Side-chain swaps in a minibinder against a Cardinium ankyrin repeat protein

The target was an ankyrin repeat domain-containing protein from the Cardinium endosymbiont of Dermatophagoides farinae, and the sequence used may be just one domain of it. The site lay in the N-terminal half of that sequence, where helices and loops presented a hydrophobic patch bordered by polar and charged residues.

Target sequence: MKDNINSVNKDGNTCAHLAVMQLSPTYNPYALKEMLKAYPNDIDLNIKNNEGKAPLDIAKENGDSYVCAIIEEHQKQYPK

Starting minibinder, 80 residues: PSLLERFGAEAKAILERISNSKAYSKVRREASPEFAFMYLRIMVRGEVRQRIERQGGVSEEEEREIMEEVDRILEEFRNQ

Folding the sequences together gives this model.
């Protein structure tokens, strides 16, 4: 299947943005981890939504140090 | 029932819950059908992995079989 993991909704949010947002019905780190495992090189975690925020910015606003660590480790391992 | 049958039943329950959630309804309104399915697949697969980890994990072969069954369930849902 041809997936565009970096596509955005009308608010400029990728699936990664949505996975980090606490409004998700399944907010937990496993959704983000699954995404990073499936698309390790393709996913662009630097895409900013219409509010100018990348997924890491949202994780920091949420105070979710565990999710922040997941994102930061991925970016270190797969620099863009 | 087998491990595969149990996790298959879990995946169907998870899919039903997420597909009927307010968050998913918003995604369907605000993004393409392709984006919505990718979101749904990631969320369901992520929660199944969480369930696997919480019960102590499974072998790599078992995990592969479970996730293949999850993908079959998702494709059946998509084709309805």
């Amino acid at each position: 299947m041809k997936d565009n993991i970096n596509s955005v909704n009308k608010d400029g949010n990728t699936c990664a943005h949505l996975a980090v947002m606490q409004l998700s019905p399944t907010y937990n780190p496993y959704a983000l981890k699954e995404m990073l495992k499936a698309y390790p090189n393709d996913i662009d975690l630097n895409i900013k939504n219409n509010e100018g925020k990348a997924p890491l910015d949202i994780a920091k606003e949420n105070g979710d140090s565990y999710v922040c660590a997941i994102i930061e480790e991925h970016q270190k391992q797969y620099p863009k | 029932p087998s491990l595969l049958e149990r996790f298959g039943a879990e995946a169907k329950a998870i899919l039903e819950r997420i597909s009927n959630s307010k968050a998913y309804s918003k995604v369907r309104r605000e993004a393409s059908p392709e984006f919505a399915f990718m979101y749904l697949r990631i969320m369901v697969r992520g929660e199944v992995r969480q369930r696997i980890e919480r019960q102590g994990g499974v072998s790599e072969e078992e995990e592969r079989e479970i996730m293949e069954e999850v993908d079959r369930i998702l494709e059946e849902f998509r084709n309805q």

Every effect described here rests on a computed assessment of a predicted structure, so neither contacts nor outcomes were measured. Each design carried one swap and was compared with its parent, meaning the best design up to that point.

The first swap was F35I, in helix 3 of the binder. The phenylalanine lay against target S7, V8, N9, T14, C15 and L18. F35I was predicted to make binding much weaker. The variant could not be placed reliably on the target, so there were no new contacts to read. Isoleucine is hydrophobic too, but it is smaller and branches next to the backbone, and it probably could not cover the same surface as a flat ring.

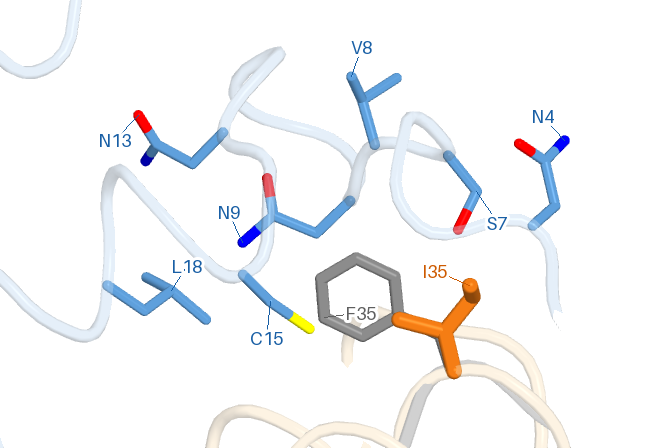
F35I overlaid on the parent's pose near target S7, V8, N9, C15 and L18, with the old side chain in gray, the new one in orange and target residues in blue. In every panel, a dashed line is a polar contact in that particular model; a bond that most other predictions lack is treated as absent in the text.

F35L put leucine in place of the same ring, between the target's S7 to N9 loop and its T14, C15 and L18. Predicted affinity after F35L stood below that of the parent. The leucine kept target V8, N9 and C15 but no longer reached S7, T14 or L18. Binder V27 picked up L18, while contacts with target P25, A31 and K37 were lost elsewhere. Leucine seems to have filled only part of the space available.

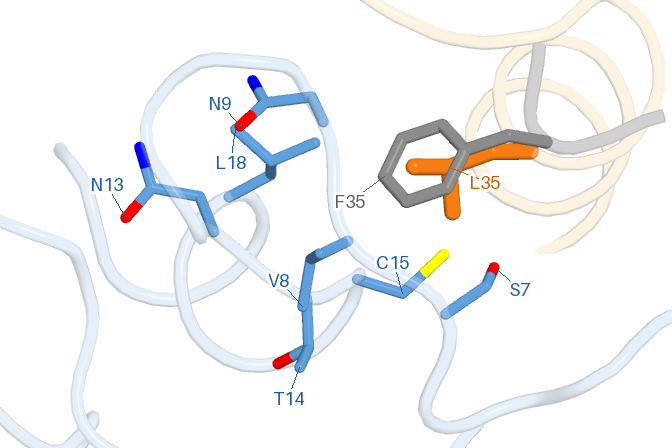
F35L beside target S7, V8, N9, T14, C15 and L18.

A23S added a hydroxyl to a helix 2 alanine that rested on target S24. The A23S variant was predicted to bind about as well as the parent, and it was not carried forward. The serine made no consistent contact and binder S21 left target P25, while binder Y39 gained a hydrogen bond to target Q22. These changes may have been minor, or may have offset each other.

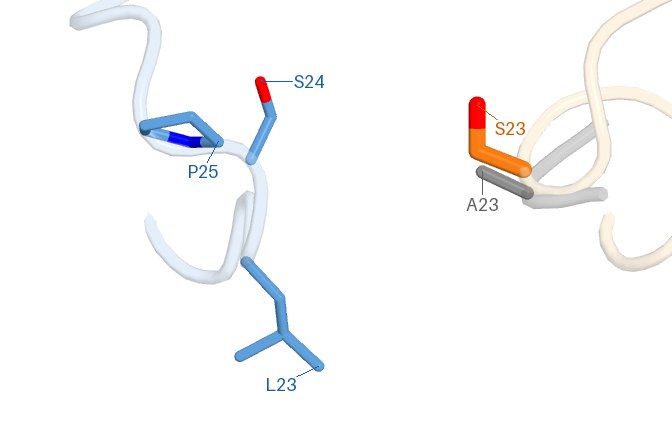
A23S next to target L23, S24 and P25.

E30Y changed another helix 2 residue. The glutamate lay against target K10 and shared a backbone-to-backbone hydrogen bond with it, while sitting near the like charge of target D11. In the model, E30Y made binding much weaker, and no dependable arrangement of the complex emerged. A backbone hydrogen bond does not require glutamate, so the cause was uncertain. The bulky ring may have prevented a close approach, or the negative charge may have been useful beside K10.

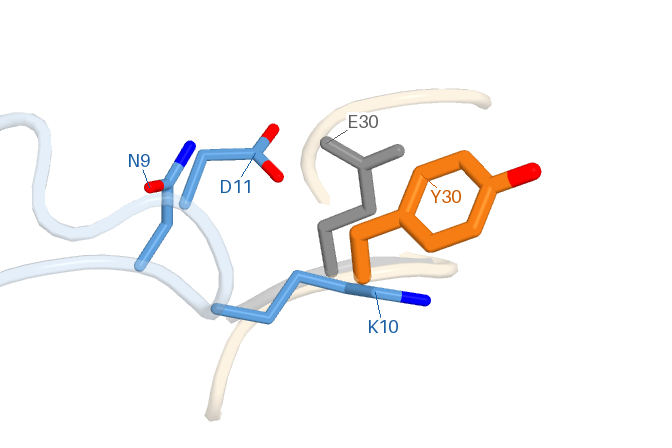
E30Y with target N9, K10 and D11.

R49H replaced a helix 3 arginine that touched target E34 and K37, forming a salt bridge with the first and bringing a like charge near the second. Computed affinity after R49H was about level with that of the parent, which stayed in place. The histidine lay against target Y30 and E34 and hydrogen-bonded to E34, and binder M38 gained contact with target D3. The new hydrogen bond plausibly stood in for the salt bridge.

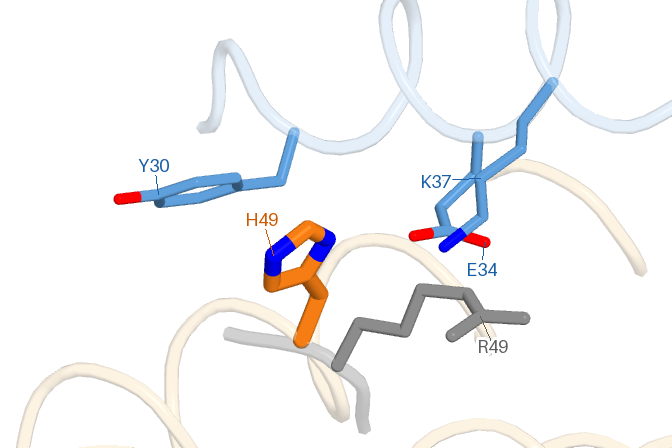
R49H among target Y30, E34 and K37.

E75D shortened a helix 4 glutamate that only grazed target M1. The E75D variant bound about as well in the prediction, and the parent was retained. The aspartate had no regular partner on the target. Keeping the charge at such a peripheral position probably left the interface much as it was.

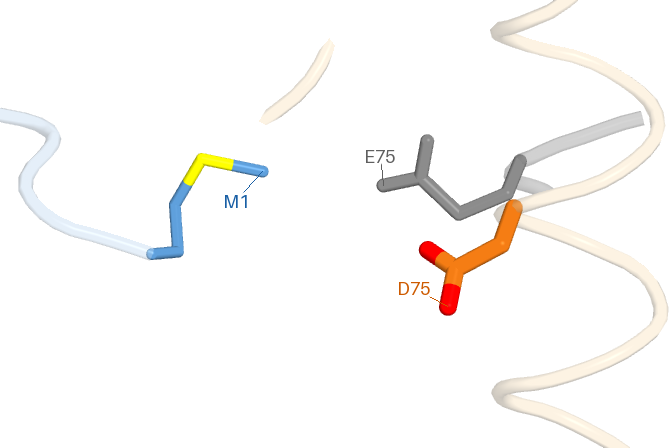
E75D and target M1.

E47A trimmed a helix 3 glutamate that had only marginal contact with target T26. The swap made no real difference to predicted binding and was not kept. The alanine just brushed target N28, and binder S21 came away from target P25. The glutamate had apparently been contributing little.

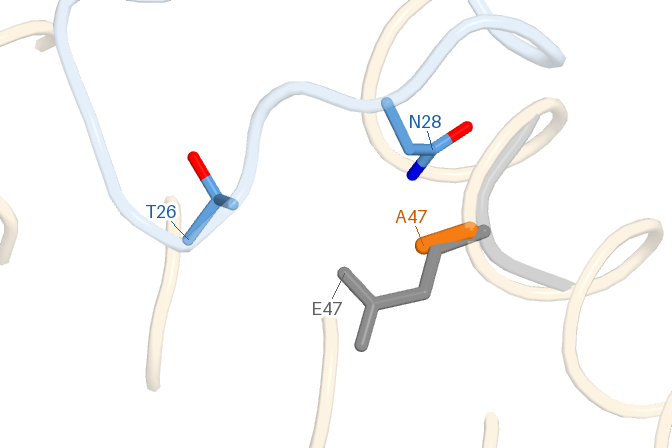
E47A near target T26 and N28.

M43L exchanged one hydrophobic residue for another in helix 3, where the methionine sat on target A19 and A31. Predicted affinity after M43L stood far above that of the parent, and this design became the new parent. The leucine lay against target N28 instead. Along the same helix, binder M38 reached target D3, binder Y39 reached target C15, and binder R41 hydrogen-bonded to the target's own Y39. Some outlying contacts went, including the salt bridge from binder E63 to target K37. A shorter, less flexible side chain may have let helix 3 settle more favorably.

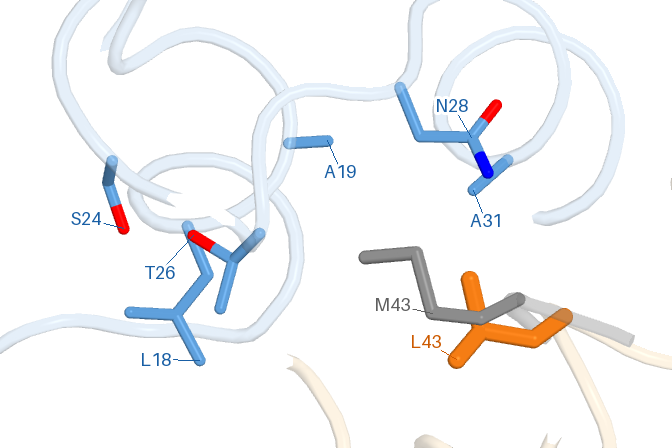
M43L with target A19, S24, T26, N28 and A31.

F35M was made on the M43L parent, in which the phenylalanine touched target S7, V8, T14, C15 and L18. The F35M variant was predicted to bind the target worse. The methionine contacted target V8, N9, T14 and C15 but missed S7 and L18. The binder gained contacts at target L23 and P25, while its R41 lost polar links to target D3 and Y39. As with leucine here, a nonaromatic chain seemed an incomplete substitute for the ring.

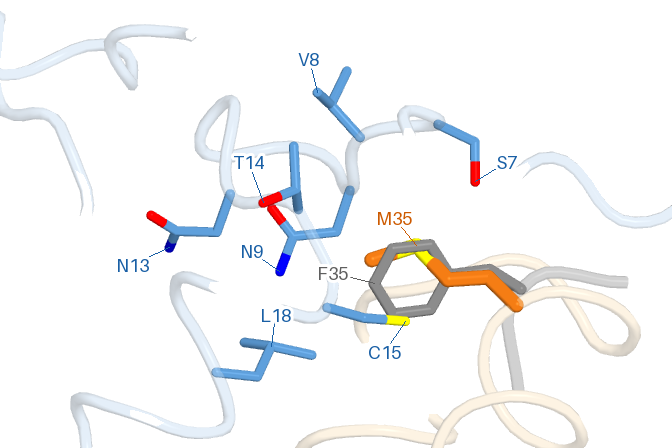
F35M amid target S7, V8, N9, T14, C15 and L18.

E63I put a hydrophobic residue in helix 4, at a glutamate that now only skimmed target K37. E63I made modelled binding much weaker. The isoleucine found no lasting target contact. Binder R41 lost its salt bridge to target D3 and binder I42 left target E34, although contacts appeared at target T26 and Y30. These shifts did not explain so large a drop. A lost longer-range attraction to K37, or a less stable helix, could have played a part.

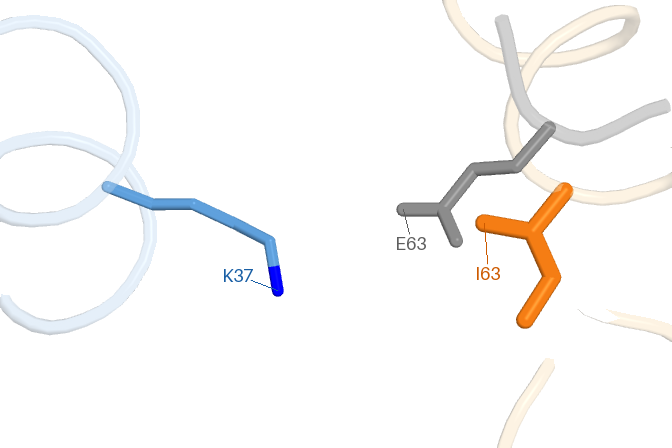
E63I and target K37.

F35T placed a small, polar side chain where the ring met target S7, V8, T14, C15 and L18. Computed affinity after F35T fell far below that of the parent, and the binder's position on the target became uncertain. Threonine, like isoleucine, branches at the beta carbon. Both fared worse against their parents than leucine or methionine did, suggesting that early branching added to the cost of losing the ring.

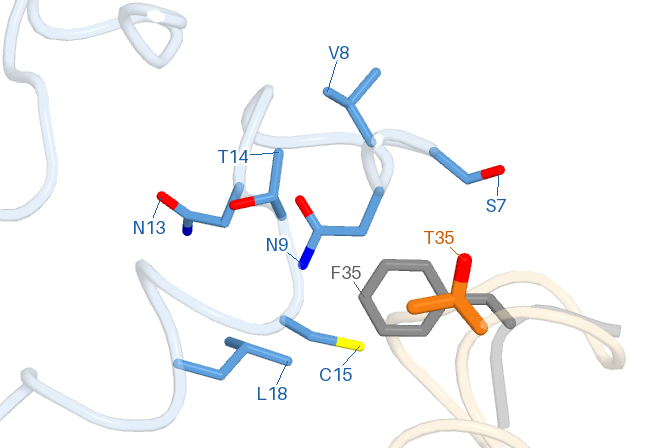
F35T facing target S7, V8, T14, C15 and L18.

G46E introduced a charged side chain at a helix 3 glycine that made only glancing contact with target Y30 and E34. The G46E variant was predicted to bind far worse, with no trustworthy model of the complex. Glutamate usually suits a helix better than glycine does, but here it probably lacked room and would have brought a negative charge close to target E34.

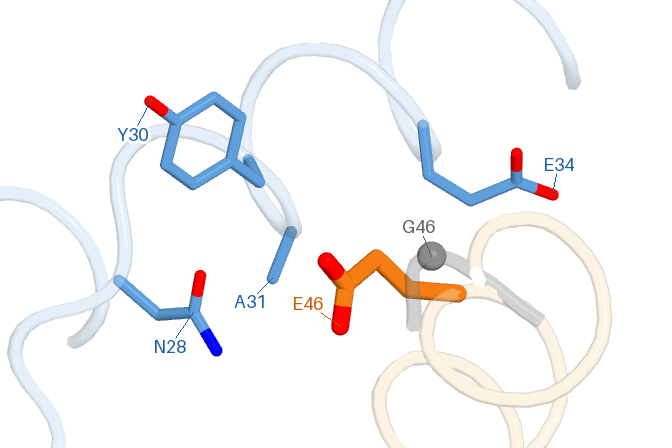
G46E opposite target N28, Y30, A31 and E34.

Y39D replaced the binder's helix 3 tyrosine, which lay over target C15 and L18. This swap was predicted to weaken binding greatly. The aspartate kept C15 but lost L18. New contacts from binder M38 to target Y39 and from binder R78 to target D3, the latter a salt bridge, did not compensate. The likely problem was putting a small charged group where a large ring had covered nonpolar surface.

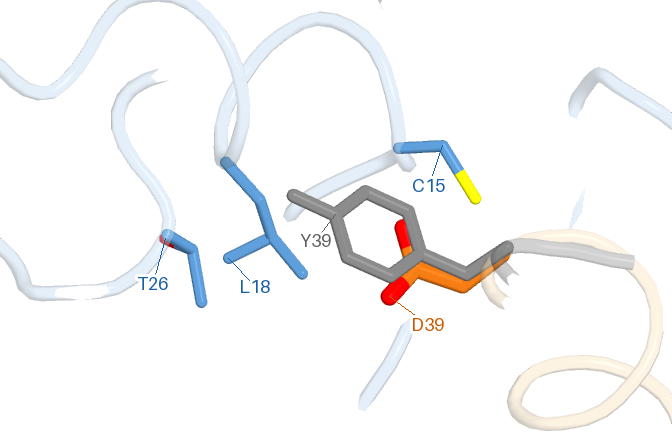
Binder Y39D beside target C15, L18 and T26.

R49A removed most of the arginine that lay near target K37 and formed a salt bridge with target E34. Expected affinity after R49A stood far below that of the parent. The alanine touched target Y30 and E34 but offered no polar group. Binder E63 regained its salt bridge to K37 while also nearing the like charge of E34, and the backbone bond from binder E30 to target K10 disappeared. Losing a polar partner for E34 may have unsettled the wider interface.

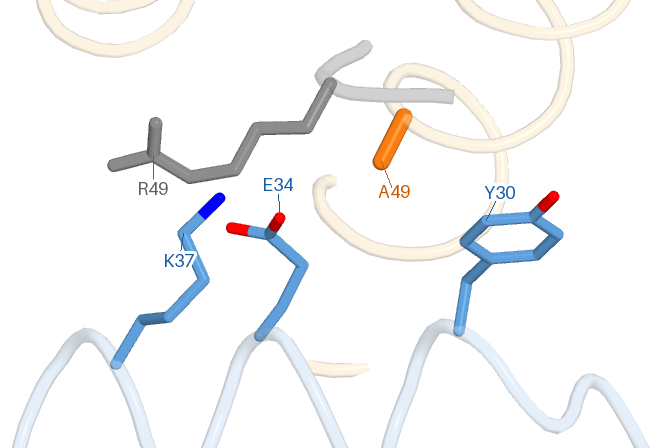
R49A with target Y30, E34 and K37.

E53Q neutralized a helix 3 glutamate that was only just in reach of target Y30. The E53Q variant bound about as well in the model, so the M43L parent stayed. The glutamine held no persistent target contact, which suggested that the charge at this edge position mattered little.

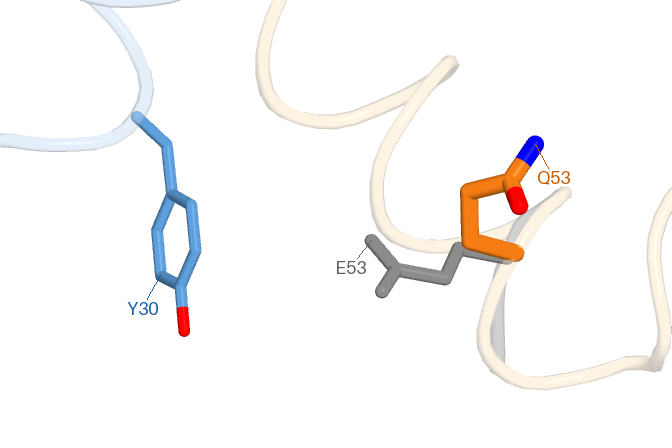
E53Q near target Y30.

R49K kept the positive charge of the arginine that touched target E34 and K37. R49K made predicted binding much weaker. The lysine lay against target Y30 and E34 without forming a salt bridge, and it remained close to the like charge of K37. Binder I42 and R45 also lost packing against E34. Taken with the histidine (tried on the earlier parent) and the alanine, this suggested that a direct polar bond to E34 counted for more than charge alone.

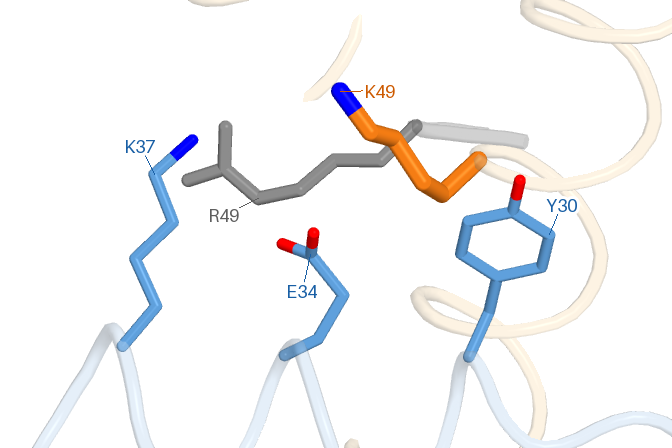
R49K alongside target Y30, E34 and K37.

Y39H put a smaller, more polar ring in place of the binder tyrosine covering target C15 and L18. Modelled affinity after Y39H was far below that of the parent. The histidine kept both contacts and added target T26, so the contacts alone did not account for the result. Both histidine and aspartate may simply have buried too little nonpolar surface here.

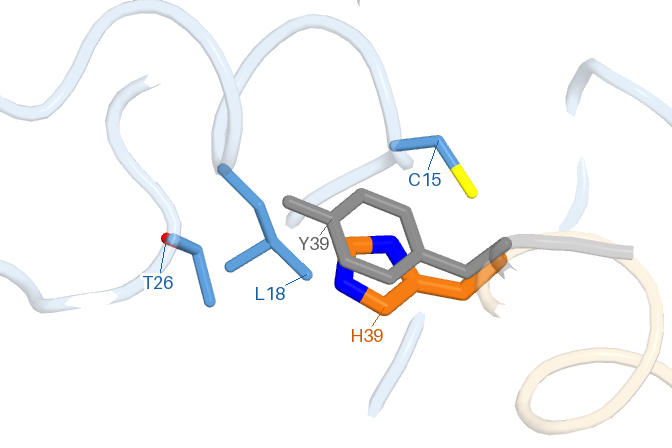
Binder Y39H with target C15, L18 and T26.

I42F enlarged a helix 3 isoleucine that sat against target C15, A31, E34 and M35. The I42F variant was predicted to bind the target better, and the swap was kept alongside M43L. The phenylalanine retained target E34 and M35, gave up C15 and A31, and reached target I5, A38 and Y39. Binder I18 and S21 also met target P25, and binder A23 met target L23. The ring probably filled hydrophobic space beyond isoleucine's reach. Binder R41 lost its links to target D3 and Y39 here too, so their loss was unlikely to be the whole explanation for any earlier drop.

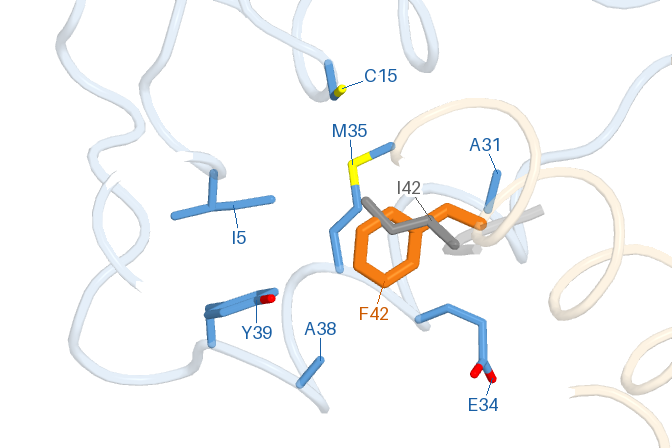
I42F among target I5, C15, E34, M35, A38 and Y39.

The best design overall was M43L/I42F. Its predicted binding was far better than that of the starting design, and its interface was modelled with confidence.

Final sequence: PSLLERFGAEAKAILERISNSKAYSKVRREASPEFAFMYLRFLVRGEVRQRIERQGGVSEEEEREIMEEVDRILEEFRNQ

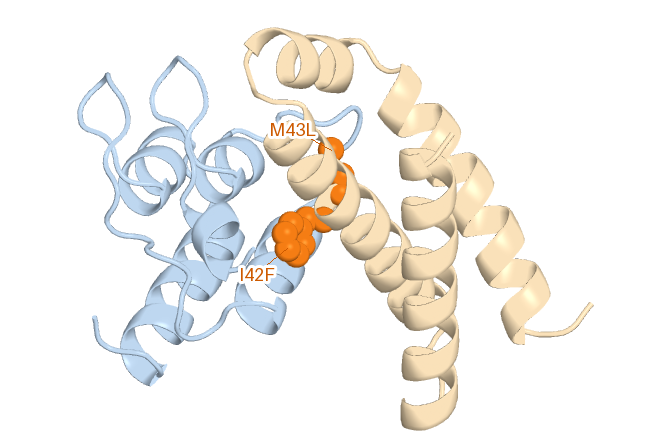
The whole final complex, with the target in pale blue, the binder in pale orange and the M43L/I42F side chains as orange spheres.

For this target, the predictions favored a binder whose helix 3 laid large aromatic side chains across the hydrophobic patch. Binder F35 spanned the target's S7 to N9 loop, C15 and L18, and binder F42 reached target I5, M35 and A38. Binder Y39 covered target C15, L18, A19, L23 and M35, with hydrogen bonds to the backbone of L18 and L23. Beside these rings, leucine was preferred to methionine at binder position 43, and glycine to glutamate at 46.

Around that core, the predictions favored direct polar bonds to target E34, supplied by binder R45 and R49, with histidine tolerated at 49 in the starting background. They also favored keeping the binder's glutamates at 30 and 63, near target K10 and K37, although only one alternative was tried at each. The swaps at binder positions 23, 47, 53 and 75 changed little. The things to avoid, by these predictions, were nonaromatic and especially beta-branched residues at 35, smaller polar residues at 39, a long acidic side chain at 46, and residues at 49 that failed to bond to target E34.